# Exploring a minibinder for a 2'-5' RNA ligase

The target is the 2'-5' RNA ligase from Mesorhizobium.

Target sequence: MQKRFDFMEENIPLRRHPDRVFFTVFLGGMAKALVEKIGNYIKSLYGISAQLRPLDHLHVSLQHVGDFPRLKSKYIWAACRAAEAVSGKPFTVSLDRAMSFTGRRPGKYPFVLCGDGNAATFELHQRLAVAMRKNGLKAGFEFTPHMTLFYAPISVPMCPIEPVSFEVDEFILIHSKLGQTKYETLGRWPLRG

Starting binder: DKKLEKQLKAALKELEKIEKQYKGFGFDELFDPARKLIKKAQSKKLAQFIIDYVEEEIEEQLQ

Computed backbone of the complex, before any changes:
């Protein structure tokens, strides 16, 4: 099955827009060992030398707020106001297959975990998009829930995996300085029902 | 996290100072959500963004 996955290369903009802000959910702590095992198995199987992303950074992105030359208060305000308007129940993310997505450039393929049946994740993405637009932010509605483990020069075909499941009871607004391996939590919003 | 608590308390006091300065101008719909966001902020940085936004918005509306 061919999926539209080209937005991942947009995550490496010119140095002029190094401040990225996005909404996400993070990999549950109990699932980290299984994800590491899967990533290392695939790397070994295909002779891939790329490093796994830090386990504490593994996530399913919900909405990209923007890449900025510097953060501006109006965008942070709008993102926070959008998040305040979103409610929902805790849900489970389930990732039952692995594959490389199509990258923007040959030799830099994102290897991801993904799967069907992530309807609650998709719904949270959609509610956040609506709330973001009501607060003056741009937001997309096209969404394929996935978790990127590494980038590699080899494109790995889809394969089933031991299912990775974790509970989500909050979503988080992150500031990331592109080219640096650190995330700063700006805010978090619980999902209580 | 006592350092963050002190920082957020200082930010709330700063917001209150601004609120008193503009009492009666009709900005309650700005200050109520700003206070809520600062109270739950996960960093001084976010609290400062909220204060900056409030000041910038008031300045724009009064021009």
């Amino acid at each position: 099955m061919q999926k539209r996955f080209d937005f991942m290369e947009e995550n490496i903009p010119l140095r002029r827009h190094p401040d990225r802000v996005f909404f996400t959910v993070f990999l549950g702590g109990m699932a980290k060992a299984l994800v590491e095992k899967i990533g290392n198995y695939i790397k070994s199987l295909y002779g891939i030398s790329a490093q796994l992303r830090p386990l504490d950074h593994l996530h399913v992105s919900l909405q990209h707020v923007g890449d900025f030359p510097r953060l501006k208060s109006k965008y942070i305000w709008a993102a926070c106001r959008a998040a305040e308007a979103v409610s929902g129940k805790p849900f489970t993310v389930s990732l039952d297959r692995a594959m490389s997505f199509t990258g923007r450039r040959p030799g830099k393929y994102p290897f991801v975990l993904c799967g069907d049946g992530n309807a609650a994740t998709f719904e949270l993405h959609q509610r956040l998009a609506v709330a973001m637009r009501k607060n003056g932010l741009k937001a997309g509605f096209e969404f394929t829930p996935h978790m990127t483990l590494f980038y590699a020069p080899i494109s790995v075909p889809m394969c089933p995996i031991e299912p990775v499941s974790f509970e989500v009871d909050e979503f988080i607004l992150i500031h990331s300085k592109l080219g640096q391996t650190k995330y700063e939590t700006l805010g978090r919003w619980p999902l209580r029902g | 996290d006592k350092k963050l608590e002190k920082q957020l308390k200082a930010a709330l006091k700063e917001l209150e100072k601004i609120e008193k300065q503009y009492k009666g101008f009709g900005f309650d719909e700005l200050f109520d959500p700003a206070r809520k966001l600062i109270k739950k902020a996960q960093s001084k940085k976010l609290a400062q963004f909220i204060i900056d936004y409030v000041e910038e918005e008031i300045e724009e509306q009064l021009q």

All structures and binding effects here come from computation rather than measurement.

## The helical face

What does F49→L do in the binder's third helix?

Prediction: The mutant is expected to be a stronger binder and becomes the reference, the design that changes are made to and judged against. Leucine keeps phenylalanine's contacts with target L71, S73 and I76, but leaves K72. Binder K45 now reaches target L71, and binder Q42 gains a backbone hydrogen bond to target L186. The smaller side chain may let the binder settle closer.

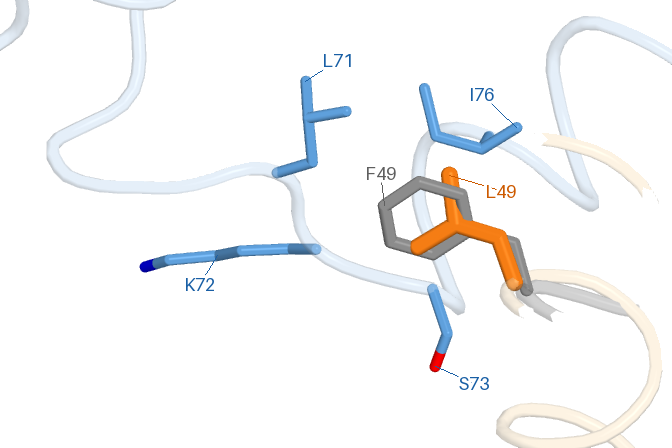
F49→L beside target L71, K72, S73 and I76, with the old side chain gray, the new orange and target residues blue. Throughout, dashed lines are the polar contacts of just the one model drawn; the text goes by what most predictions agree on, which may be fewer bonds.

How does Y53→R, one turn along, fare?

Prediction: A much weaker binder is expected, so tyrosine stays. Both side chains lie against target S73, K74 and W77. Binder P33 loses touch with W77, but the contacts do not clearly explain so large a drop.

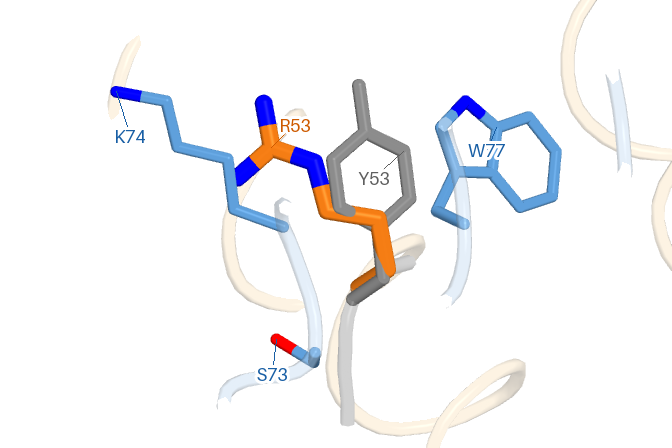
Y53→R beside target S73, K74 and W77.

What if L37→N, K45→L, L46→I and L49→W come together?

Prediction: This is expected to be a far weaker binder, and the reference stands. No reliable bound arrangement emerges. Leucine cannot reproduce K45's salt bridge to target E184, and polar asparagine may suit target W77 and C80 poorly, but no change can be singled out.

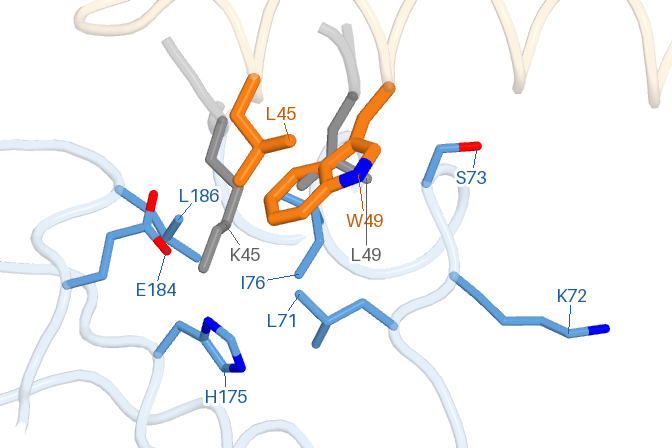
L49→W and K45→L near target L71, I76, H175 and E184.

Does K40→R in the second helix matter?

Prediction: Binding is expected to be about the same, and lysine is retained. Either positive side chain forms a salt bridge with target E84.

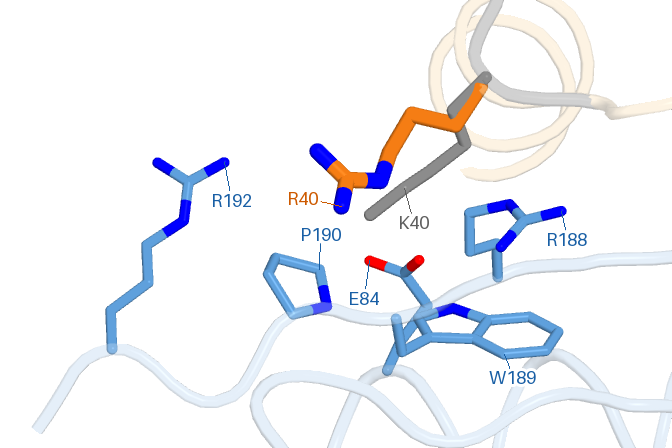
K40→R near target E84, R188, W189 and P190.

What about A34→L, L49→V, Y53→F and E56→D?

Prediction: The combination is expected to be a much weaker binder and is dropped. In the reference, these positions meet the target's surface around S73 and W77, with binder E56 hydrogen bonding to S73. The mutant's placement is too uncertain to say which contacts survive.

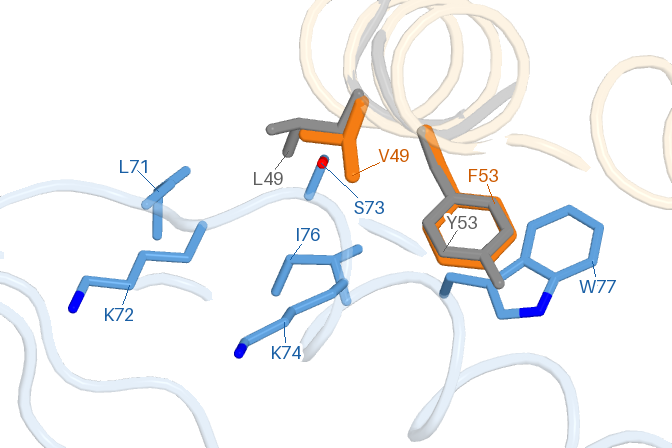
Y53→F and L49→V overlaid on the reference pose, near target L71, S73, I76 and W77.

What happens with L37→I in the second helix?

Prediction: An about equally strong binder is expected, so the reference keeps leucine. Isoleucine, similarly sized and hydrophobic, preserves the packing against target W77, C80 and E84, and adds R81 without evident benefit.

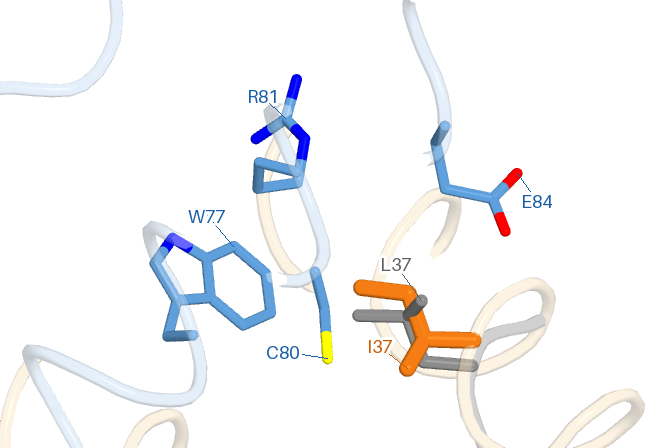
L37→I beside target W77, C80, R81 and E84.

## The helices and their connecting loop

How do A34→I, L37→M, S43→E and L49→H act together?

Prediction: They are expected to give a far weaker binder, and none is kept. The original helix residues contact target residues including I76 and W77, while S43 in the binder's loop only grazes target T185 and L186. Crowding at W77 is one possibility, but there is no dependable model of this complex.

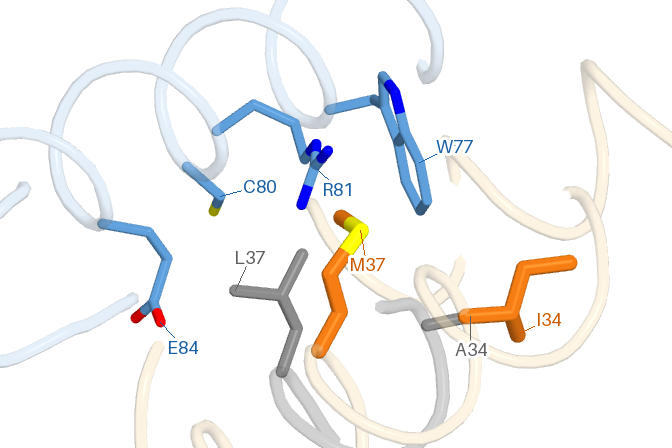
L37→M and A34→I overlaid on the reference pose, near target W77, C80, R81 and E84.

What comes of P33→W, K45→F, L49→W and Y53→D?

Prediction: This mutant is expected to be a much weaker binder and is set aside. Where it would sit is unresolved. It adds bulky rings opposite target W77 and L71 and removes the charge paired with target E184, either of which could contribute.

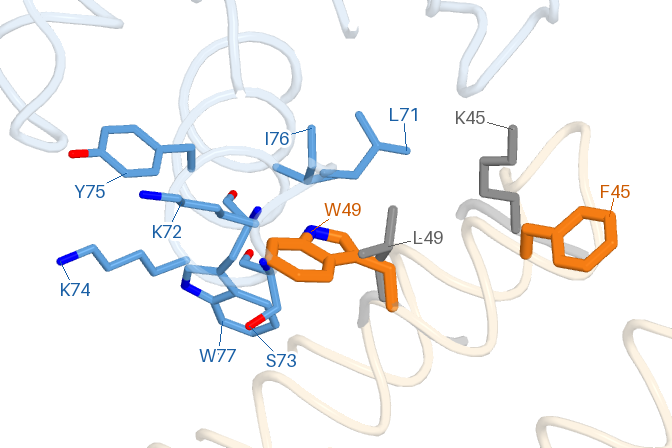
L49→W and K45→F overlaid on the reference pose, near target L71 through W77.

What is the effect of E57→I in the third helix?

Prediction: A far weaker binder is expected, so glutamate remains. Neither side chain touches the target consistently. Binder Q42 loses a hydrogen bond to target R188, suggesting an indirect effect, though the contacts reveal no cause.

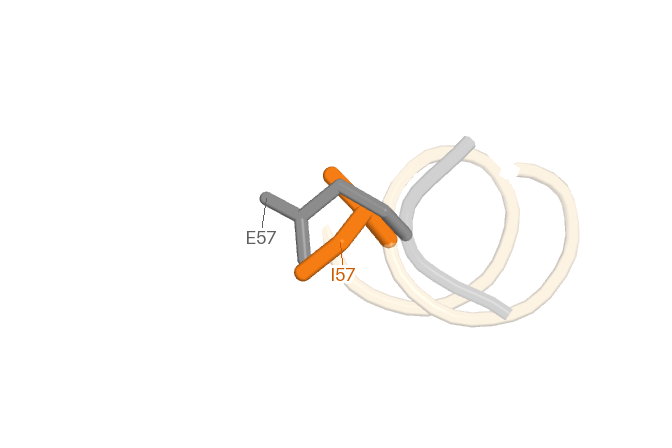
E57→I, with no target residue close enough to draw.

What if P33→E, L37→R, Q42→K and Y53→E are combined?

Prediction: The result is expected to be a much weaker binder, leaving the reference unchanged. Charges replace residues packed around target W77, as well as the loop glutamine lying along target T185 to R188. Burying those charges may be costly, although the new contacts cannot be assigned with confidence.

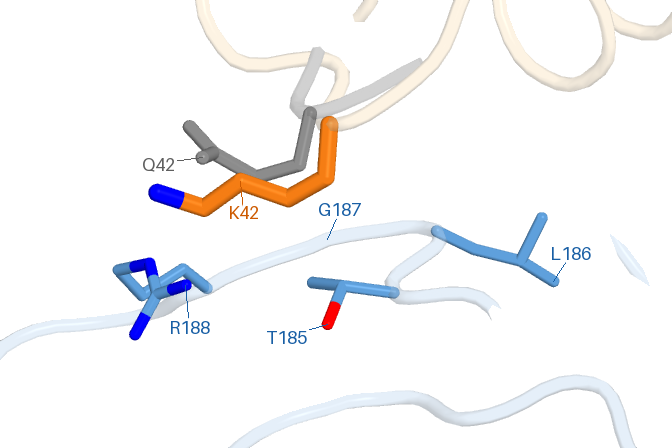
Q42→K overlaid on the reference pose, beside target T185 through R188.

How does a mutant with A34→S, K40→Q, K45→R and Y53→F compare?

Prediction: It is expected to be a far weaker binder and is not adopted. S34 hydrogen bonds to target W77 where alanine packed, F53 keeps tyrosine's partners, and R45 still bonds to target H175 and E184, with less packing. Q40 gives up the salt bridge to target E84. Elsewhere, binder P33 leaves target W77, and binder Q42 loses its hydrogen bonds to target L186 and R188. These losses may add up.

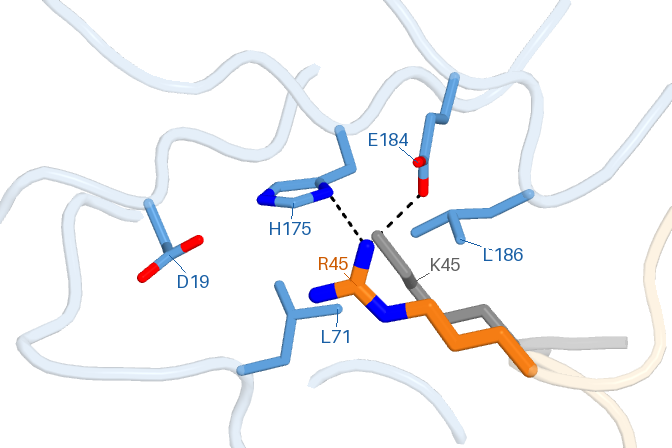
K45→R near target L71, H175, E184 and L186.

What does L49→V do alone?

Prediction: Valine is expected to make a much weaker binder, so leucine stays. The shorter side chain still meets target S73 and I76 but misses L71. Binder Q42 also loses its hydrogen bonds to the target strand and its packing against G187. Reaching L71 may help seat the binder.

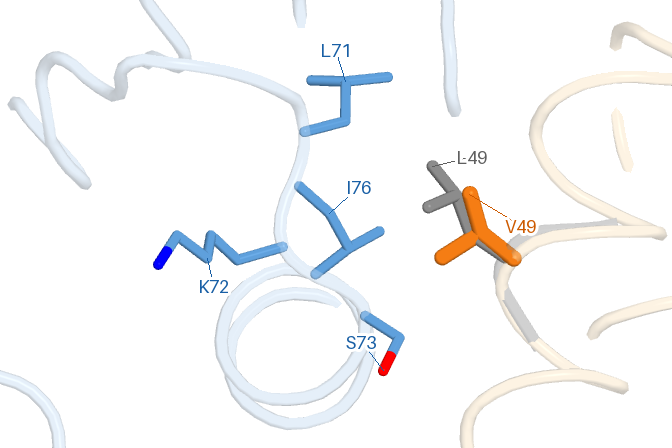
L49→V beside target L71, K72, S73 and I76.

What follows from P33→A, L37→I, Q42→R and Y53→R?

Prediction: This mutant is expected to be a stronger binder and becomes the reference. A33 and R53 keep their predecessors' contacts, while I37 adds target R81. R42 preserves the backbone hydrogen bond to target L186, but loses glutamine's hydrogen bond to R188 and sits near that residue's like charge. Binder K40 gains a backbone hydrogen bond to target R188 and packing against W189 and P190.

These gains may outweigh the loss of binder K36's salt bridge to target E84 and binder K45's contact with target L186. No single change earns the credit: individually, L37→I was predicted to be neutral and Y53→R very harmful, so context appears to matter.

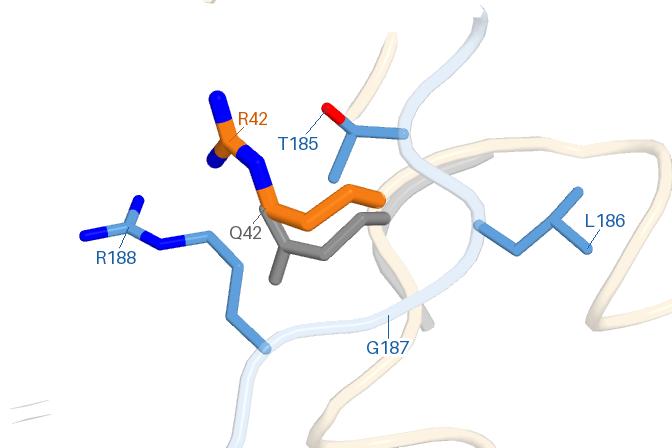
Q42→R beside target T185 through R188.

How does L49→T fare in this reference?

Prediction: A much weaker binder is expected, and leucine is kept. No trustworthy placement is found. Threonine is shorter and more polar, so it probably cannot replace leucine against the hydrophobic target residues L71 and I76.

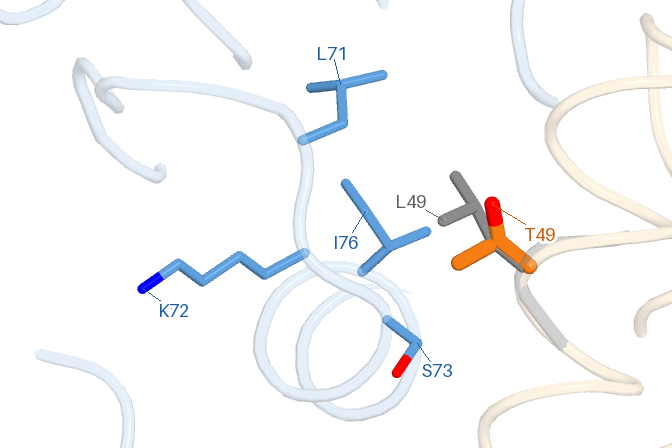
L49→T overlaid on the reference pose, beside target L71, K72, S73 and I76.

What about A33→D, I37→M, R42→K and R53→Q?

Prediction: Together they are expected to yield a far weaker binder, so the reference holds. The replaced residues contact target W77 and the strand around L186. With the mutant's position uncertain, the cause remains open.

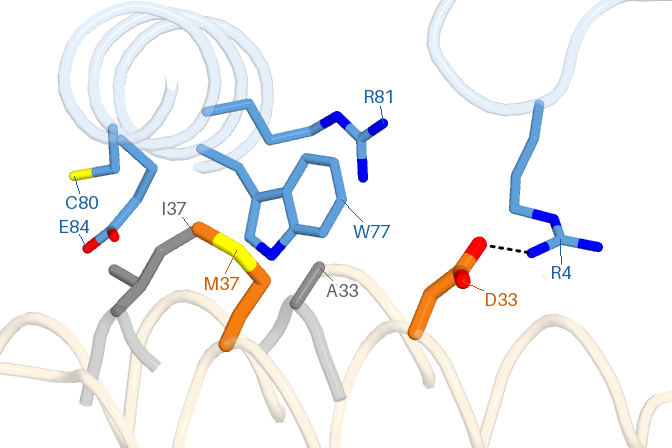
I37→M and A33→D near target W77, C80, R81 and E84.

## The whole interface

The best design carries P33→A, L37→I, Q42→R, F49→L and Y53→R, and is expected to be a far stronger binder than the start.

Final binder: DKKLEKQLKAALKELEKIEKQYKGFGFDELFDAARKIIKKARSKKLAQLIIDRVEEEIEEQLQ

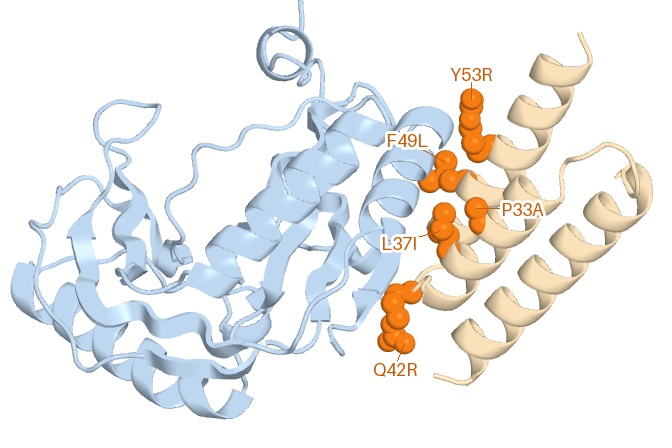
The final complex, with the target pale blue, the binder pale orange and side chains that differ from the start as orange spheres.

The predictions favor surrounding target W77 with mostly nonpolar side chains: binder L30, A33, A34, I50 and leucine or isoleucine at 37. At binder position 49 they favor leucine against target L71 and I76. Phenylalanine does less well there, and the shorter valine and threonine much worse.

Around this core, the favored design has lysine at 40 for target E84 (arginine did about as well), K45 for target H175 and E184, and E56 for target S73. The binder's backbone at 40 and 42 hydrogen bonds to the target strand.

The predictions argue against E57→I, and against Y53→R without its accompanying changes. They also disfavor the combinations that put large rings at 49, larger residues at 34 or acidic residues at 33 or 53, although those changes were never isolated.